# Redesigning an antibody against a TipAS antibiotic-recognition domain

The target, from a Clostridium TipAS antibiotic-recognition domain-containing protein: MCPLLYTNTNNKEKWGDINQETSEIFKGFAELRNSDPGSEEVQELVRRWQKYITDNFYTCTNEILSGLGLMYVEDERFKENLDKNGEGTAKLMAEAIKIYCSK

The starting antibody Fv: VH: QVKLVESGGGVVQPGRSLRLSCEASGFGSIFFDNHWVRQAPGKGLEWVAVIWFPEGNKYYADSVKGRFTISRDNSKNTVFMQMDSLRAEDTAVYYCHRTHPILGLPITYWGQGTLVTVSS VL: DIQMTQSPSTLSASVGDRVTITCRASQSIGDFLAWYQQKAGKAPKLLIYKADELDSGVPSRFSGSGSETDFTLTISSLQPDDVATYYCQQVLEYPLTFGQGTKVEIK

This is the structural model for those sequences.
């Protein structure tokens, strides 16, 4: 069980790996922003995102992930933060998550 | 946008109880860790308690352990703090504060606070 | 518990001055430090997270630096709108302790 990053944790060697995985995932979505949200490549990014949350924070069920996907485009602060990686990142994530969670 | 509204503050005598509420609105409002932060009149900020999303783990400052209980009702989008055995030093404005637990998404929200006054 | 010590407690400066506020942690907290601005009668507002990252919409005259135990909030050119009390907070482990605050005033 991984401890939560901003709570009581002494696992500092994991911080670099966690930041790198997040960066790679968001960069991937940004690079594919004009791609089919249902493509294998985009769907693998969603799987990696769900796994990242589950491994580092809490068990991210499809019910939770679906709700997060909606929040990423409905809440301007989330949308703005995700789109720092490239305009359209949040939109692709939301659409891809919707497909992923409907399977 | 997420909007947080605290209620339940008031004037009570030492040894009595109050229940604070923090009602949230806005899409996705249940996906946050929920904190209470207090500020005594003319003093600094003091972190009081947190409840995690989704596991519901709870942590408290030593000054309130055993007397305060944080809880959450997701169906009402509301976080509570039951404050028992109140003391004069608990007099403060109590802020509801939400943080997104996922590192790299630094999204936070604050309510406007509710005043609790504990005096004889 | 991790103690956070801010310095100075009160700071008075002229418009346009460079203002520096320091925060020291009693043990290493890496970069798990946030800075908040609180104006009289208002809730705190996040300025800086991860020691040096500006929150969205925060003016660029604000900056943060430091790591481990010694941290600094800088206002490069003080403006009247910056009159407030500033708090650091460590966010590494519970309890998530605040510094005692630094009140910034215009001369």
């Amino acid at each position: 069980m991984c401890p939560l990053l901003y709570t009581n944790t002494n696992n500092k060697e994991k911080w670099g790996d966690i930041n790198q995985e997040t960066s790679e995932i968001f960069k991937g979505f940004a690079e594919l922003r004009n791609s089919d949200p249902g493509s294998e490549e985009v769907q693998e990014l969603v799987r990696r995102w769900q796994k990242y949350i589950t491994d580092n924070f809490y068990t991210c069920t499809n019910e939770i992930l679906s709700g997060l996907g909606l929040m990423y485009v409905e809440d301007e602060r989330f949308k703005e933060n995700l789109d720092k990686n490239g305009e359209g990142t949040a939109k692709l994530m939301a659409e891809a998550i919707k497909i992923y969670c409907s399977k | 946008q997420v909007k947080l509204v605290e209620s339940g503050g008031g004037v009570v005598q030492p040894g009595r109880s109050l229940r604070l509420s923090c009602e949230a609105s806005g899409f996705g409002s249940i996906f946050f860790d929920n904190h209470w932060v207090r500020q005594a009149p003319g003093k600094g900020l003091e972190w009081v308690a947190v409840i995690w999303f989704p596991e519901g783990n709870k942590y408290y400052a030593d000054s309130v352990k055993g007397r305060f209980t944080i809880s959450r009702d997701n169906s009402k989008n509301t976080v509570f703090m039951q404050m028992d055995s109140l003391r004069a030093e608990d007099t403060a404005v109590y802020y509801c504060h939400r943080t997104h637990p996922i590192l790299g998404l630094p999204i936070t929200y604050w309510g406007q606070g509710t005043l609790v006054t504990v005096s004889s | 518990d991790i103690q956070m010590t801010q310095s100075p407690s009160t700071l008075s400066a002229s418009v346009g001055d460079r203002v520096t506020i320091t925060c020291r942690a009693s043990q290493s907290i890496g970069d798990f430090l946030a800075w908040y601005q609180q104006k009289a009668g208002k809730a705190p507002k996040l300025l800086i997270y991860k020691a040096d990252e500006l929150d969205s919409g925060v003016p660029s005259r604000f900056s943060g630096s430091g790591s481990e135990t010694d941290f600094t909030l800088t206002i490069s050119s003080l403006q009247p709108d910056d009159v407030a009390t500033y708090y650091c907070q460590q966010v590494l482990e519970y309890p998530l302790t605040f510094g005692q605050g630094t009140k910034v005033e215009i001369k």

The structures and binding effects described here all came from a prediction model, and none from a laboratory experiment. HC and LC mark the antibody's heavy and light chains, each numbered sequentially.

The site was largely helical. CDR-H3 reached into an aromatic region, with HC I102 against target W49, I53 and F57, and HC L105 against target W49, F78 and L82. In CDR-H1, HC F31 lay along target I64, G67, L68 and M71, while HC F53 and P54 in CDR-H2 covered target Y58 and I64. At a polar edge, HC Y109 hydrogen-bonded to target D75 and LC D55 formed a salt bridge with target R77.

Each design was made from, and compared with, the best one so far: the incumbent.

## HC F31L, HC H100F and LC F32H

The first design combined HC F31L, HC H100F and LC F32H, and it came out behind in the prediction. HC F100 added target L68 and M71 to the histidine's contact with F78, but the smaller HC L31 let go of target G67 and M71. In CDR-L1, LC H32 traded target L5 and W15 for K12, and the pose shifted. The lost aromatic packing may have outweighed the gain, though no single substitution could be blamed.

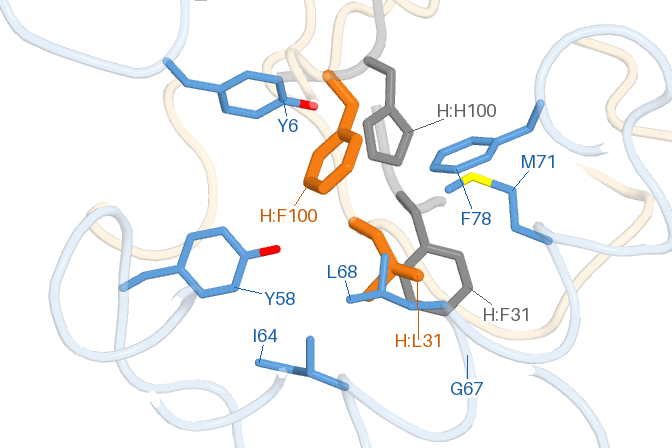
HC F31L and HC H100F, with old side chains in gray, new ones in orange and target residues, including L68, M71 and F78, in blue. Here and below, any dashes link polar atoms that lie close in one sampled model; the discussion ignores those that don't recur across predictions.

## HC P54W, HC E55G and LC L96D

With HC P54W, HC E55G and LC L96D, computed binding went down sharply. HC P54 and E55 had both rested on target Y58, while LC L96 in CDR-L3 had only grazed target Y6. The new complex could not be placed reliably, leaving no contacts to interpret. Replacing a rigid proline and putting a flexible glycine beside it may have unsettled CDR-H2.

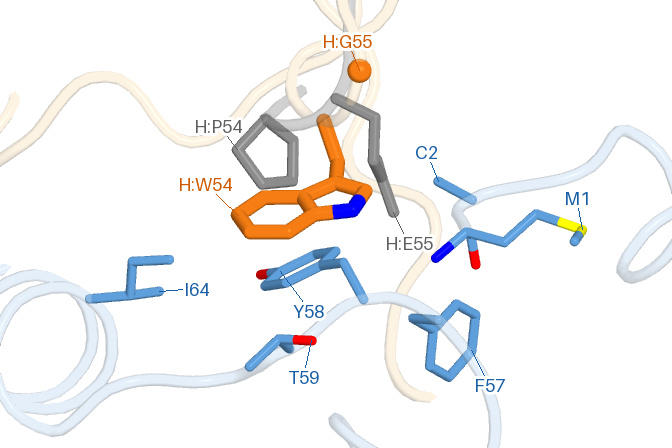
HC P54W and HC E55G near target F57, Y58 and I64.

## HC F27M, HC H100W and LC L92I

Together, HC F27M, HC H100W and LC L92I left computed binding about level, and the incumbent stayed. In CDR-H1, methionine gave up the hold HC F27 had on target L70, M71 and E74. Meanwhile, HC W100 spread across target L68, M71 and F78, and LC I92 in CDR-L3 settled against target W15. Gains and losses may have cancelled.

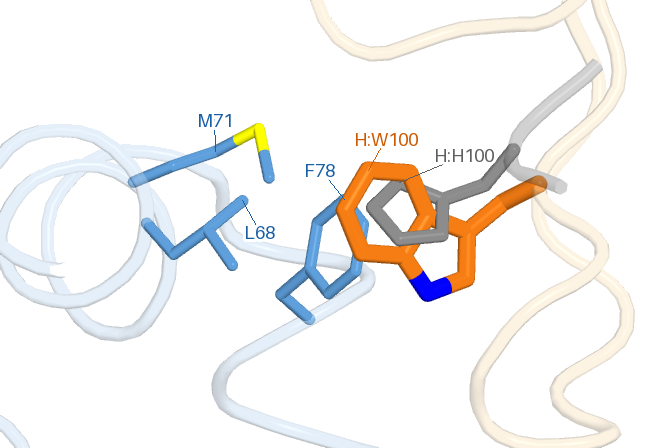
HC H100W beside target L68, M71 and F78.

## HC W52R, HC H100Y and HC I102V

The design carrying HC W52R, HC H100Y and HC I102V came out ahead in the prediction and became the incumbent. In CDR-H2, HC R52 lay against target L4, where tryptophan had only brushed T7. HC Y100 reached target L68 and M71 as well as F78, and HC V102 kept the isoleucine's partners. HC L103 also picked up target N19.

A larger ring on a hydrophobic patch was a plausible benefit, but the substitutions arrived together and none could take the credit alone. All three were carried forward.

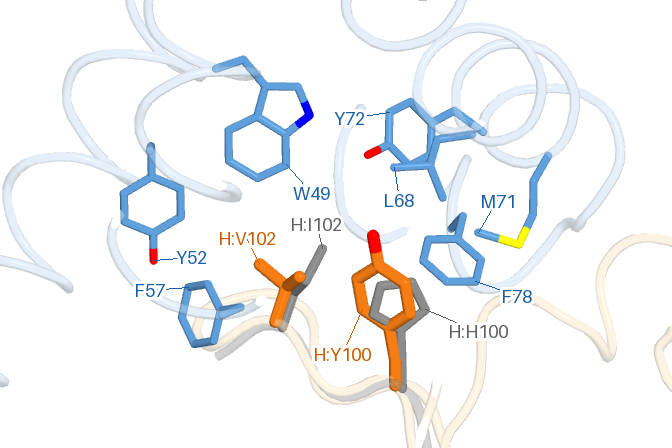
HC I102V and HC H100Y among target W49, F57, L68, M71 and F78.

## HC F31L

Tried alone, HC F31L sent computed binding down. The phenylalanine had spanned target I64, G67, L68 and M71, whereas leucine held only M71. A glycine such as target G67 leaves a shallow hollow on a helix, which a flat ring probably covered better than a shorter, branched side chain.

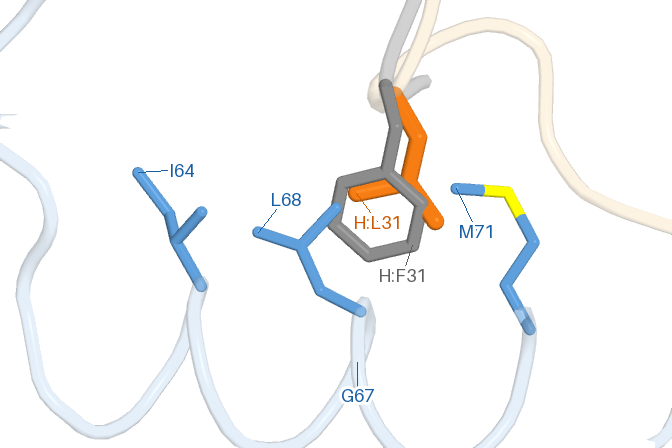
HC F31L beside target I64, G67, L68 and M71.

## HC F53P

HC F53P fell behind the incumbent in the prediction. This CDR-H2 ring had leaned on target Y58 and I64, and proline hardly reached Y58. HC L105 also lost target W49. The cost could have come from the missing ring, from proline's restriction of the backbone, or from both.

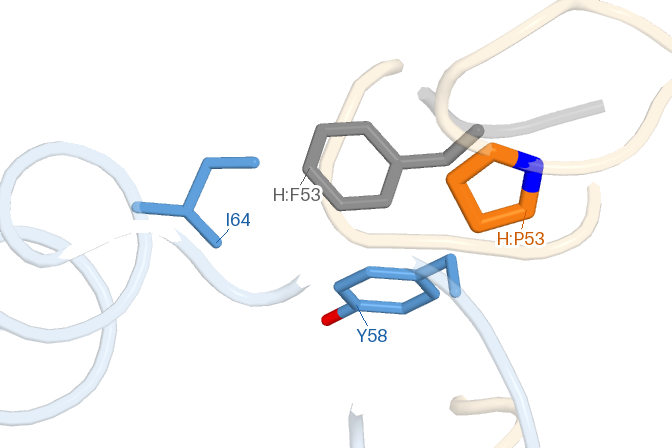
HC F53P with target Y58 and I64.

## HC P101E

After HC P101E in CDR-H3, computed binding went down. Proline had sat against target Y58, while glutamate met target M1, C2 and P3. Other contacts rearranged: HC L103 gained aromatic partners, but HC F31 lost target I64 and HC L105 lost target F26. The proline may have helped shape the loop, and the new charge found no salt bridge in return.

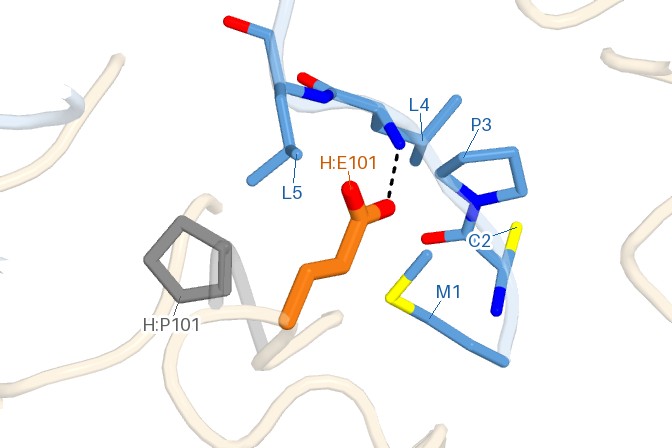
HC P101E near target M1, C2 and P3, with the old binder laid onto the new pose.

## LC G30L

LC G30L raised computed binding and was kept in the new incumbent. Glycine at this CDR-L1 position had made no lasting contact, whereas leucine rested against target K12. Lysine has a long hydrocarbon stem beneath its charge, so the leucine probably added useful nonpolar packing. The design advanced even though HC L103 lost its contact with target N19.

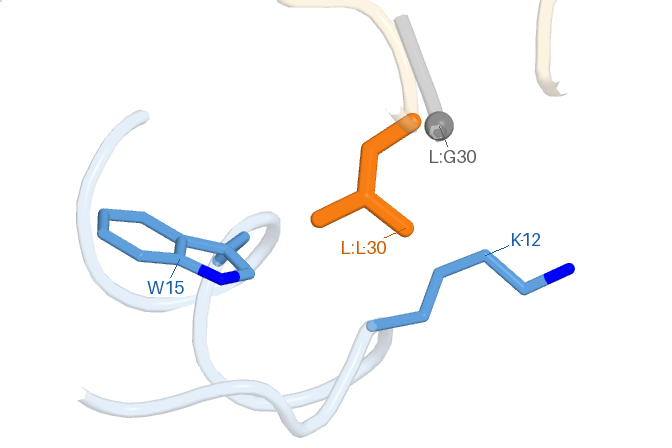
LC G30L beside target K12 and W15.

## HC Y109R

The HC Y109R design came out behind in the prediction. At the end of CDR-H3, tyrosine's hydrogen bond to target D75 became a salt bridge, and contact with target R77 remained. Those contacts did not explain the decline. One possibility is that placing a positive charge beside target R77 cost more than the salt bridge returned.

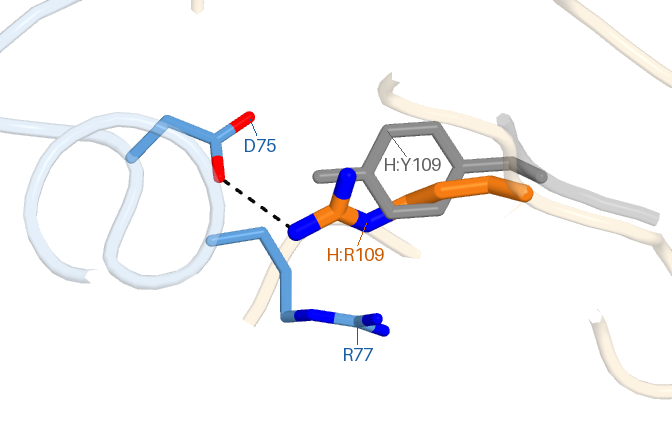
HC Y109R with target D75 and R77.

## HC Y100F

With HC Y100F, computed binding went up, and this design became the incumbent. Both rings contacted target L68, M71 and F78, but removing the hydroxyl removed a hydrogen bond that the previous incumbent made to target Y72. A polar group must shed water to enter a hydrophobic site, and here the hydrogen bond may not have repaid that cost.

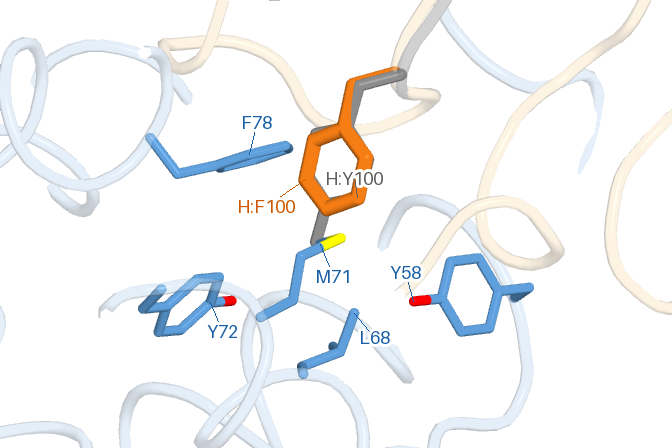
HC Y100F among target L68, M71, Y72 and F78.

## HC L105A, HC T108L and LC S56T

Combining HC L105A, HC T108L and LC S56T put the design far behind in the prediction. HC L105 had nestled among target F26, W49, F78, N81 and L82, and alanine kept only a faint touch on N81. HC L108 lost the backbone hydrogen bond to target R77, while LC T56 in CDR-L2 gained a hydrogen bond to target K84. Emptying the leucine's pocket was a likely cause, although it was not tested alone.

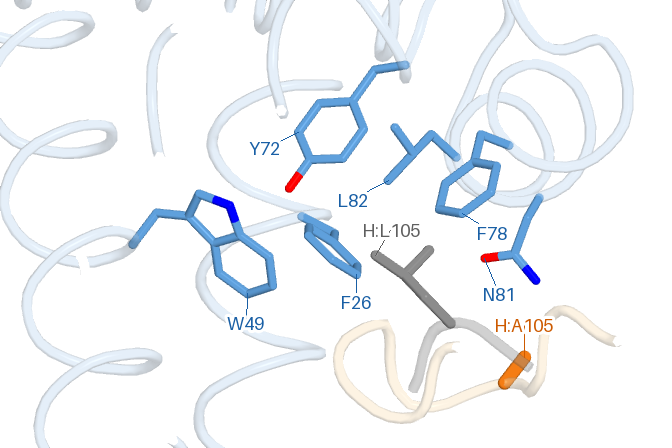
HC L105A among target F26, W49, F78, N81 and L82.

## HC V102G

HC V102G brought a steep drop in computed binding. Valine had fitted against target W49, I53 and F57, while glycine merely skimmed F57. Its neighbours suffered too: HC P101 lost target Y58, HC L103 lost a backbone hydrogen bond to target Y52, and HC L105 lost target W49. The valine seemed both to fill a hydrophobic space and to steady CDR-H3.

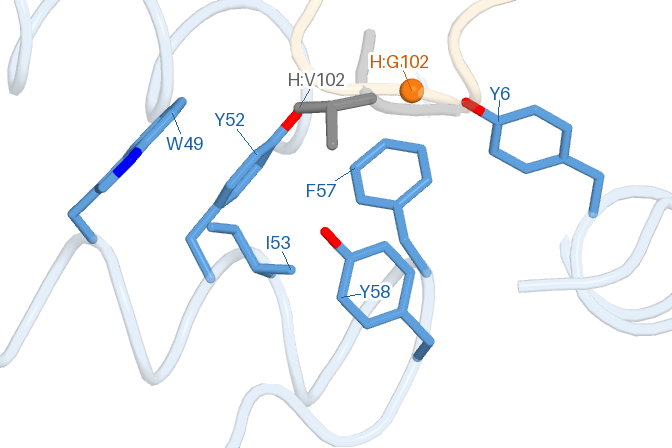
HC V102G near target W49, I53 and F57.

## HC P54L

The design with HC P54L finished far behind in the prediction. Leucine still touched target Y58 and I64, so the position's own contacts offered no explanation. Elsewhere, HC F53 lost target I64, HC P101 lost target Y58 and HC V102 lost target I53. Proline's compact ring may have held CDR-H2 in a shape that let both loops sit well.

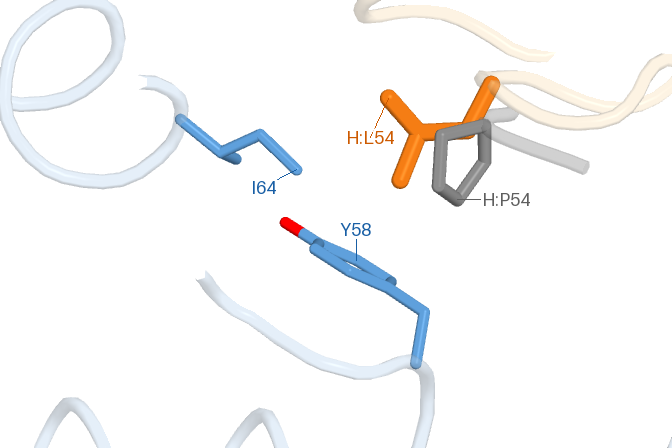
HC P54L beside target Y58 and I64.

## HC G28T

HC G28T made little difference to computed binding and was not kept. The CDR-H1 glycine had only brushed target M71, and threonine found no consistent partner. The position appeared to contribute little to the interface.

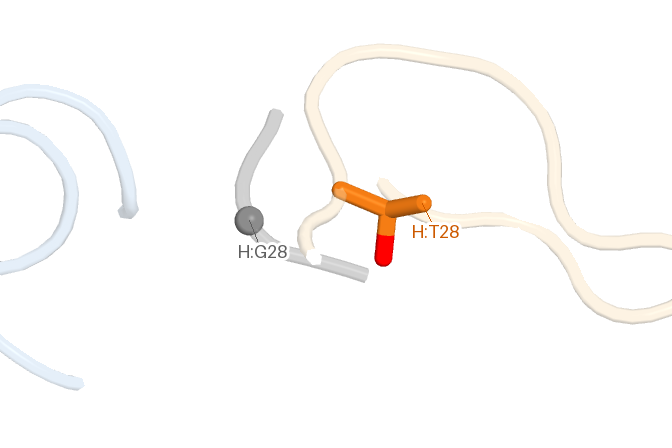
HC G28T, with the old binder laid onto the new pose and no target residue close enough to draw.

## HC G104L

Following HC G104L, computed binding went down. Glycine had lightly touched target T22, F26 and N81, while leucine pressed against target W49, Y52 and F57. However, HC V102 lost target W49, HC P101 lost target Y58, and the backbone bond from HC L103 to target Y52 disappeared. The added bulk probably competed with its own CDR-H3 neighbours for space.

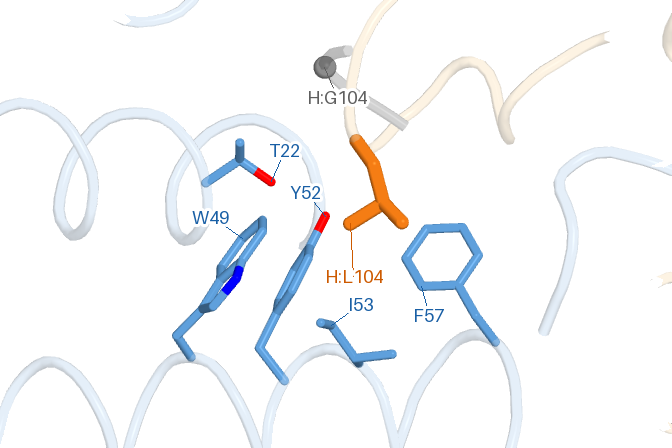
HC G104L among target T22, W49, Y52 and F57.

## LC V91Y

LC V91Y came out roughly even in the prediction, so the incumbent stood. In CDR-L3, tyrosine turned a glancing approach to the target's N-terminus into packing against M1. HC T99 and LC Y49 also gained interactions with that residue. Chain ends are often mobile, which may be why these additions counted for little.

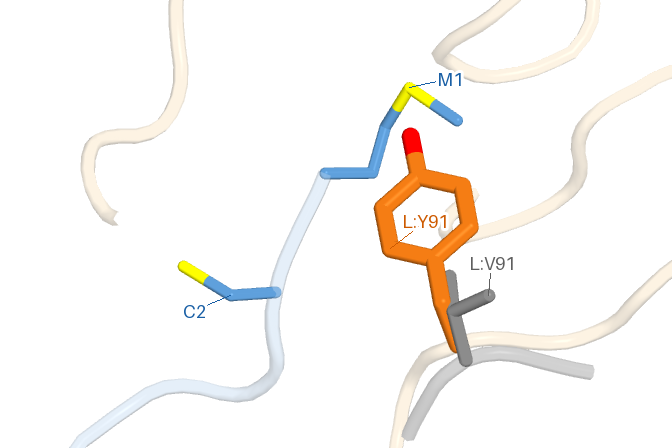
LC V91Y near target M1 and C2.

## HC V102F

HC V102F lowered computed binding. Phenylalanine kept target W49, I53 and F57 and added Y58 and L68. Yet HC P101 lost target Y58, and HC L103 lost both target F57 and its backbone bond to target Y52. Since glycine had also fallen behind here, the position seemed to need enough bulk to fill the space without displacing the loop.

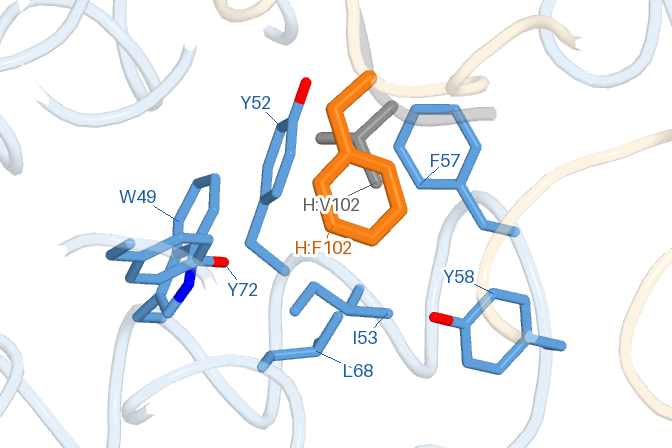
HC V102F among target W49, I53, F57, Y58 and L68.

## The final design

The best design overall was the incumbent established by HC Y100F: VH: QVKLVESGGGVVQPGRSLRLSCEASGFGSIFFDNHWVRQAPGKGLEWVAVIRFPEGNKYYADSVKGRFTISRDNSKNTVFMQMDSLRAEDTAVYYCHRTFPVLGLPITYWGQGTLVTVSS VL: DIQMTQSPSTLSASVGDRVTITCRASQSILDFLAWYQQKAGKAPKLLIYKADELDSGVPSRFSGSGSETDFTLTISSLQPDDVATYYCQQVLEYPLTFGQGTKVEIK

It differed from the start by HC W52R, HC H100F, HC I102V and LC G30L. It came out far ahead of the starting antibody in the prediction, with a confidently modelled interface.

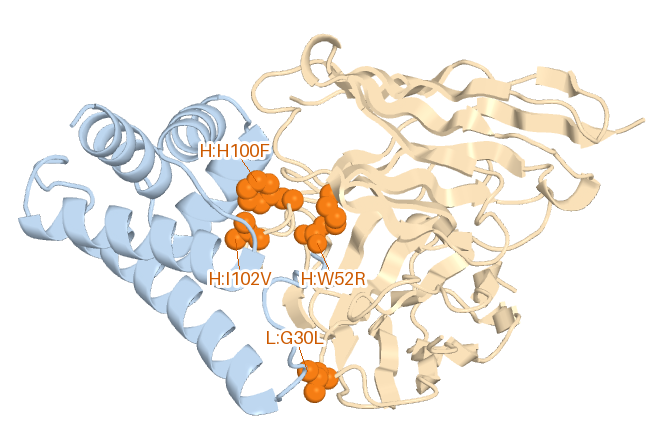
The whole final complex, with the target in pale blue, the binder in pale orange and side chains that differ from the start as orange spheres.

## What this target wants from a binder

The predictions favored a hydrophobic CDR-H3 with closely fitted side chains. That meant phenylalanine at HC 100 against target L68, M71 and F78, proline at HC 101, and a modest branched residue at HC 102 against target W49, I53 and F57. Glycine at HC 104 appeared to leave room for its neighbours. Leucine at HC 105 also looked important, though that evidence came from a combined change.

Around this core, the predictions favored aromatic rings at HC 31 and HC 53, proline at HC 54, and tyrosine over arginine at HC 109 beside target D75 and R77. Leucine at LC 30 offered extra packing against target K12.

The changes to avoid were those that hollowed out the core, crowded CDR-H3 or replaced the interface prolines. An extra hydrogen bond, salt bridge or contact was no guarantee of better computed binding, especially when neighbouring residues lost their own partners.